# Varying a nanobody against acyl carrier protein

The target is an acyl carrier protein from Eubacteriales.

Target sequence: MALLQLTCNIYGIRMNTVDERLKTIILSTMRIGIDLEDIEEETDLINDLLFDSIQVLRLISRIEEEFAITIENEDSLVELVQNYGLLKGFIEKTVTGDSRC

Starting nanobody, numbered sequentially along the chain: QVQLVESGGGLVQAGGSLRLSCAASGFTFSRNVMAWYRQAPGKEREWVAAIGPRLGVTRYADSVKGRFTISRDNAKNTVYLQMNSLKPEDTAVYYCNVRITIGPGNYEQYWGQGTQVTVSA

Every structure here is modelled, and every verdict on binding comes from a calculation rather than an experiment.

## CDR2 and the target's Leu50

What happens with alanine in place of Gly52, lysine in place of Arg59 and leucine in place of Asn106? Predicted affinity increases, and this variant becomes the reference against which the next is judged. Gly52 only grazes the target, whereas alanine's methyl group rests against its Asp48 and Leu50. Lys59 keeps arginine's contacts with the target's Leu50 and Gln55 and adds a hydrogen bond to the Leu50 backbone. Position 106 makes no lasting contact either way, so the two CDR2 changes are the likelier contributors.

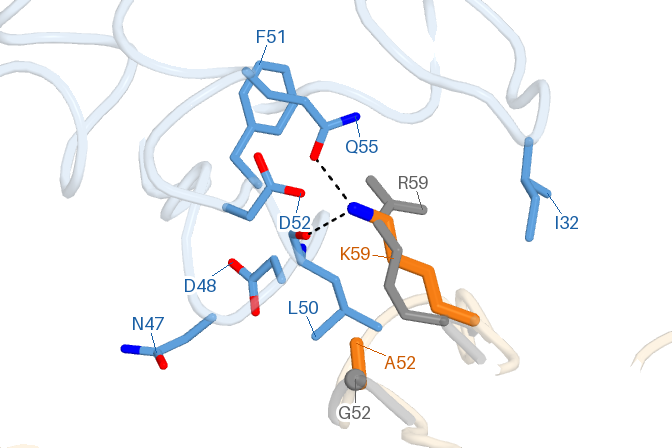
Alanine in place of Gly52 and lysine in place of Arg59 near the target's Asp48, Leu50 and Gln55, with old side chains gray, new ones orange and target residues blue. The close-ups each come from a single predicted structure, whose polar contacts are dashed; some don't hold up in repeat predictions, and the text doesn't count them.

How does the nanobody fare with leucine in place of Val57 and glycine in place of Pro104? It ranks lower. In CDR2, valine lies against the target's Leu49 and Leu50, while leucine reaches Ile32 and Ile34, keeps Leu49 and loses Leu50. In CDR3, glycine gives up most of proline's contact with the target's Glu79 and probably loosens the loop. Either loss could matter.

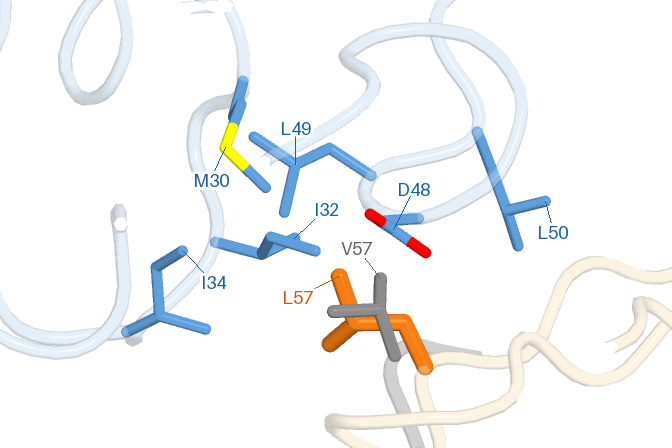
Leucine in place of Val57, with the target's Ile32, Ile34, Leu49 and Leu50.

What about glutamate in place of Thr58 and tryptophan in place of Lys59? The predicted effect is strongly negative, and the model cannot place the nanobody reliably. Thr58 is only at the fringe of the interface, but Lys59 hydrogen-bonds to the target's Leu50 backbone and Gln55. A rigid indole is unlikely to reproduce both bonds, and glutamate brings negative charge toward an already acidic target.

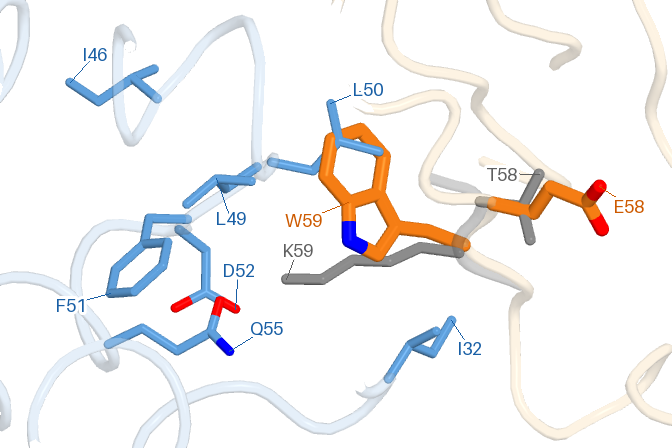
Glutamate in place of Thr58 and tryptophan in place of Lys59, overlaid on the reference pose near the target's Ile32, Leu50 and Gln55.

Where do arginine in place of Ala52 and glutamate in place of Pro104 leave the design? It ranks far lower, with no dependable binding geometry. Alanine sits close against the target's Asp48 and Leu50, where arginine may simply be too large despite its complementary charge. Glutamate could also repel the target's Glu79, which proline touches.

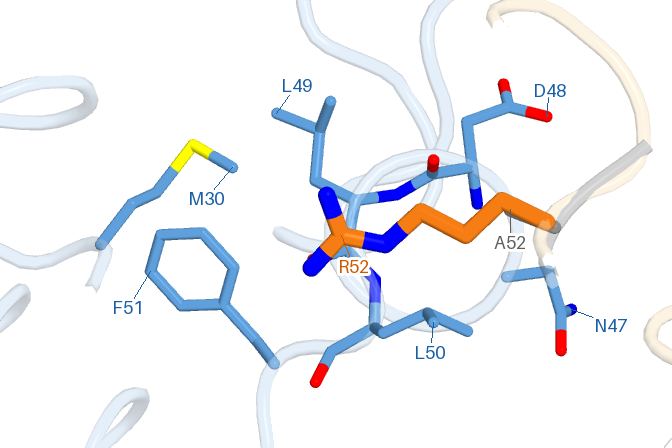
Arginine in place of Ala52, superimposed on the reference pose beside the target's Asp48 and Leu50.

## The loops around the target's Asn47 and Asp48

What comes of asparagine in place of Pro53, leucine in place of Pro104 and tryptophan in place of Tyr107? Predicted affinity is essentially unchanged, and the reference stays. Leucine takes over proline's contact with the target's Glu79, while Asn53 loses only a glancing touch. Tryptophan lacks tyrosine's hydroxyl and drops the hydrogen bond to the target's Gln82, suggesting that this bond is dispensable here.

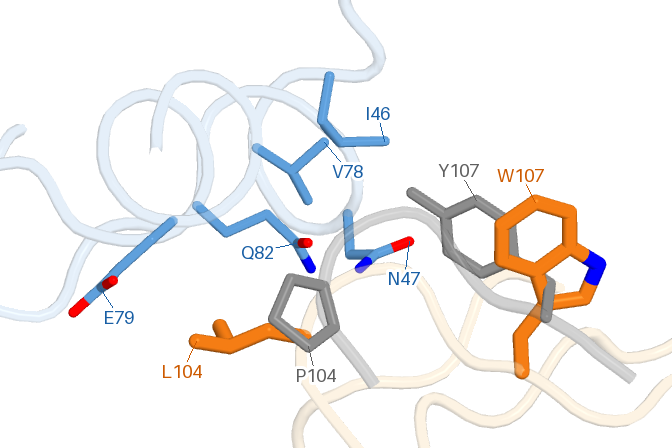
Leucine in place of Pro104 and tryptophan in place of Tyr107, near the target's Asn47, Glu79 and Gln82.

What do two aromatic rings in CDR2 do, tyrosine in place of Pro53 and phenylalanine in place of Leu55? The variant ranks about level and is not kept. Tyr53 finds no stable partner. Phe55 retains leucine's contact with the target's Asp38 and extends to Asp48 and Leu49, but the broader contact brings no net predicted gain.

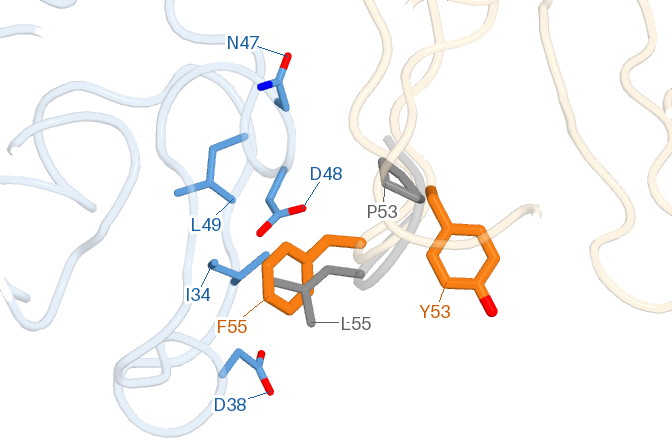
Tyrosine in place of Pro53 and phenylalanine in place of Leu55, with the target's Asp38, Asp48 and Leu49.

And leucine in place of Arg54, valine in place of Thr101 and aspartate in place of Tyr107? Predicted affinity decreases sharply, and no trustworthy pose emerges. In the reference, Arg54 forms salt bridges with the target's Glu40 and Asp48, Thr101 hydrogen-bonds to its Asn47, and Tyr107 to its Gln82. Leucine and valine can make no such side-chain bonds, and aspartate is short and acidic. The three effects cannot be separated.

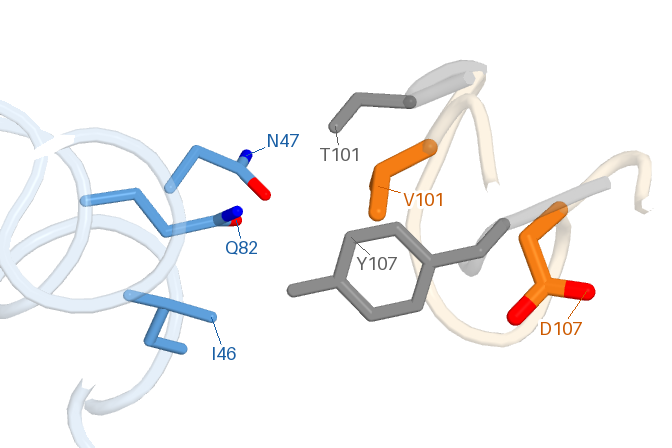
Valine in place of Thr101 and aspartate in place of Tyr107, laid over the reference pose near the target's Asn47 and Gln82.

What follows from lysine in place of Arg54 and histidine in place of Gln109? The predicted effect is positive, making this the new reference. Lysine keeps the salt bridge to the target's Glu40 but lets go of Asp48, and neither residue at 109 holds a contact. Elsewhere, the nanobody's Arg99 gains a hydrogen bond to the backbone of the target's Ile46. A small shift in seating may help, though the contacts offer no clear explanation.

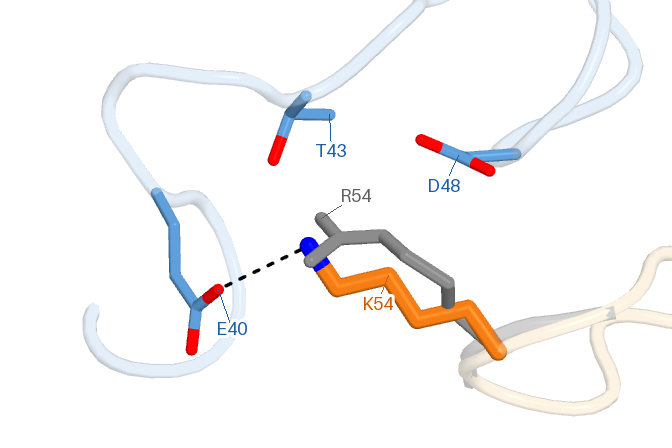
Lysine in place of Arg54, with the target's Glu40, Thr43 and Asp48.

How are isoleucine in place of Val33, tryptophan in place of Val57 and isoleucine in place of Gly105 received? The variant ranks much lower, and its placement on the target becomes uncertain. Val33, in CDR1, touches the target's Asn47 and Leu50, and Val57 nestles among Met30, Ile32, Leu49 and Leu50. Gly105 skims the target's Val78 and Gln82. All three replacements are larger, so crowding is a plausible cause.

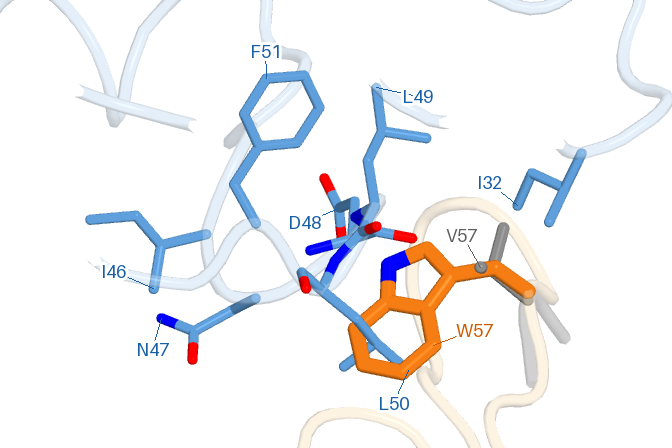
Tryptophan in place of Val57, set onto the reference pose among the target's Ile32, Leu49 and Leu50.

What is the result of serine in place of Arg31 and leucine in place of Pro53? This variant ranks higher and takes over as the reference. Arg31 has no settled contact, whereas the short serine hydrogen-bonds to the target's Asp48. Leu53 does not engage the target, although removing proline could relax CDR2. The gain comes even as the nanobody's Leu55 leaves the target's Asp38 and Arg99 loses its bond to Ile46.

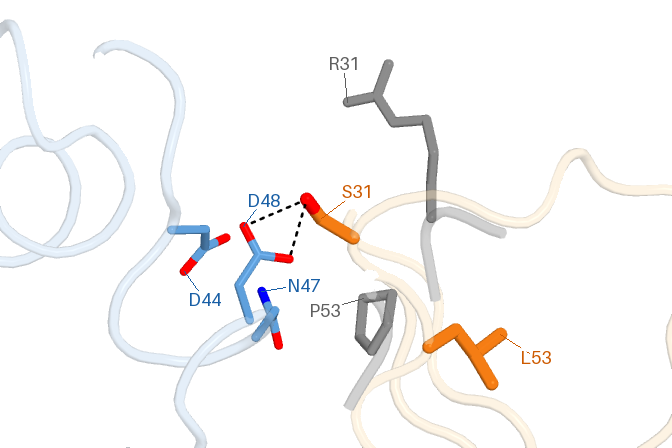
Serine in place of Arg31 and leucine in place of Pro53 near the target's Asp44, Asn47 and Asp48, with the earlier nanobody overlaid on the new pose.

What happens with proline in place of Ala52 and histidine in place of Tyr107? The predicted effect is heavily negative, leaving no credible pose. Proline may distort CDR2 just where alanine meets the target's Asp48 and Leu50. In this reference, Tyr107 both leans on and hydrogen-bonds to the target's Asn47, which the shorter histidine may struggle to do.

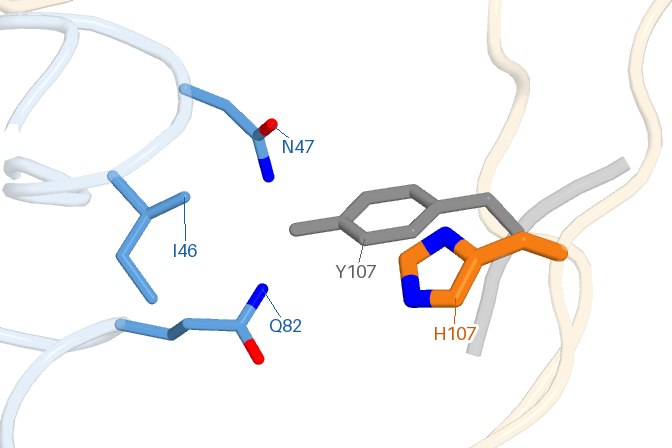
Histidine in place of Tyr107, superimposed on the reference pose by the target's Ile46, Asn47 and Gln82.

## CDR1, CDR2 and the tip of CDR3

How does a variant do with glycine in place of Ser31, glutamine in place of Val33 and lysine in place of Tyr107? Predicted affinity decreases steeply. Glycine has no hydroxyl for the target's Asp48, glutamine keeps Leu50 but loses Asn47, and lysine only brushes Asn47. The nanobody's Thr101, Pro104 and Gly105 also lose their partners, as though CDR3 depends on a firm hold around Asn47.

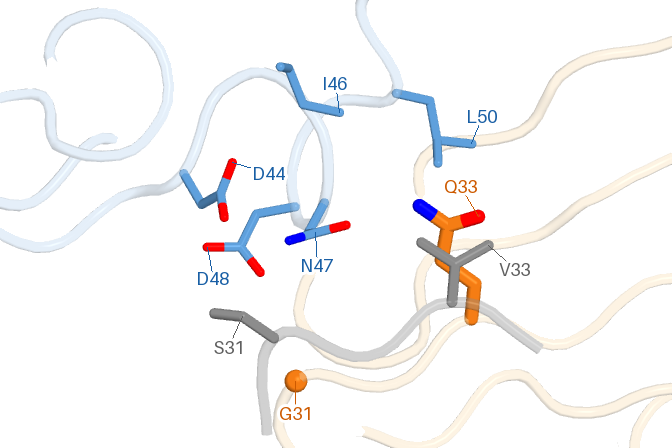
Glycine in place of Ser31 and glutamine in place of Val33, with the target's Asn47, Asp48 and Leu50.

What about isoleucine in place of Ser31, leucine in place of Ala50 and asparagine in place of Gly105? The design ranks lower. Isoleucine cannot supply serine's hydrogen bond to the target's Asp48, the clearest loss here. The nanobody's position 50 remains a marginal contact, and Asn105 preserves glycine's backbone bond to the target's Gln82.

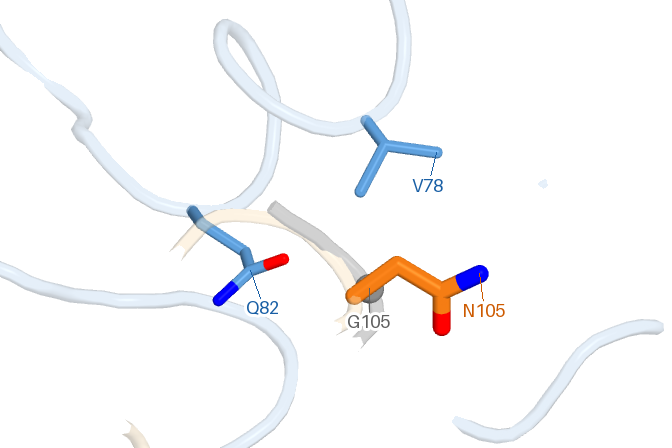
Asparagine in place of Gly105, near the target's Val78 and Gln82.

What if three starting residues return, with glycine in place of Ala52, arginine in place of Lys54 and arginine in place of Lys59? The predicted effect is negative. Glycine gives up alanine's close fit against the target's Asp48 and Leu50. Position 54 switches its salt bridge from the target's Glu42, its partner in this reference, to Asp48. Arg59 still holds the target's Leu50 but lacks lysine's salt bridge to Asp52 and hydrogen bond to Gln55. This supports the three reference residues as a group.

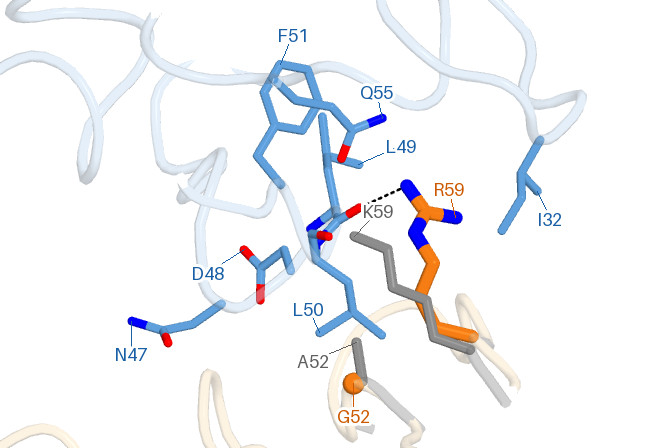
Glycine in place of Ala52 and arginine in place of Lys59, with the target's Asp48, Leu50 and Gln55.

Where do tyrosine in place of Ser31 and glutamate in place of Pro104 lead? The variant ranks far below the reference. Tyrosine has a hydroxyl, but perhaps too far out, and the bond to the target's Asp48 disappears. Glu104 leaves the target's Glu79 and just grazes Val78, consistent with charge repulsion. Its neighbor Gly105 loses the backbone bond to the target's Gln82.

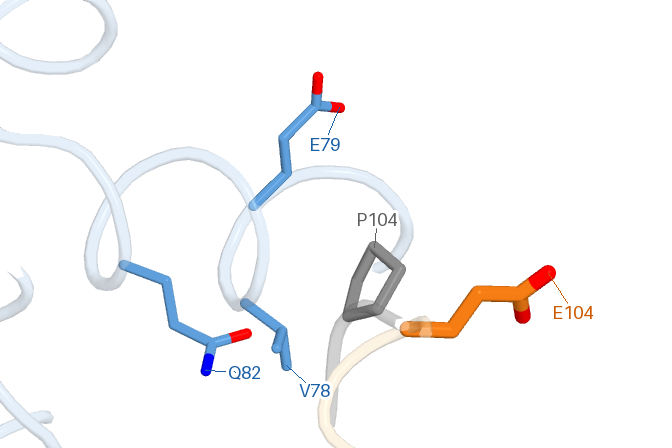
Glutamate in place of Pro104, beside the target's Val78, Glu79 and Gln82.

What do lysine in place of Ser31 and tyrosine in place of Gly105 bring? Predicted affinity decreases. Despite its charge, lysine does not take up serine's link to the target's Asp48. Tyr105 lies against the target's Ile46 and Val78, but the backbone bond to Gln82 goes, as does Pro104's contact with Glu79. Renewed contacts from the nanobody's Lys54 to Glu40 and Leu55 to Asp38 do not make up the difference.

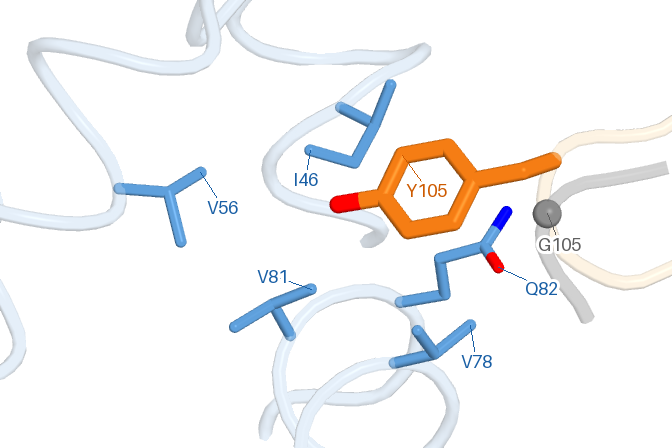
Tyrosine in place of Gly105, with the target's Ile46, Val78 and Gln82.

## What this target wants

The best design carries Ser31, Ala52, Leu53, Lys54, Lys59, Leu106 and His109. It ranks far higher than the starting nanobody, with moderate confidence in the modelled interface.

Final sequence: QVQLVESGGGLVQAGGSLRLSCAASGFTFSSNVMAWYRQAPGKEREWVAAIALKLGVTKYADSVKGRFTISRDNAKNTVYLQMNSLKPEDTAVYYCNVRITIGPGLYEHYWGQGTQVTVSA

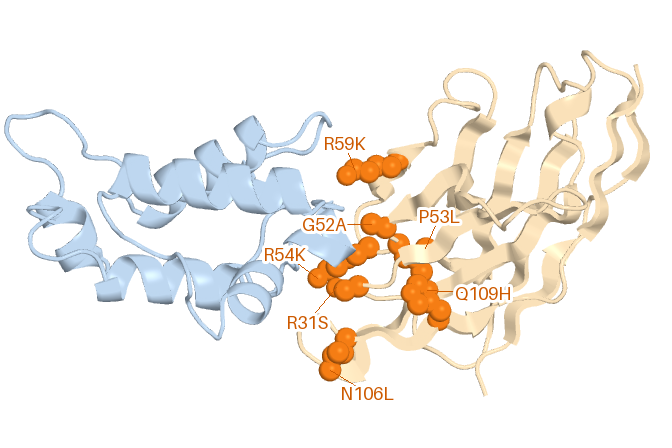
The whole final complex, with the target pale blue, the nanobody pale orange and side chains that differ from the start as orange spheres.

Because changes always come in groups, the preferences at single positions are inferences. The predictions favor compact nonpolar residues around the target's Leu50, namely Val33, Ala52 and Val57. For the acidic residues nearby, they favor a small hydroxyl at 31 for Asp48, lysine at 54 for Glu40 or Glu42, and lysine at 59 for Asp52, Gln55 and the Leu50 backbone.

In CDR3, the favored design surrounds the target's Asn47 with hydrogen bonds from Arg99, Thr101 and Tyr107. Proline at 104 meets the target's Glu79, with leucine apparently tolerated, and the Gly105 backbone bonds to its Gln82. Position 53 looks permissive, while 106 and 109 make no lasting contact.

The predictions argue against extra bulk at 33, 52, 57, 59 and 105, against acidic residues at 58, 104 and 107, and against giving up the serine at 31.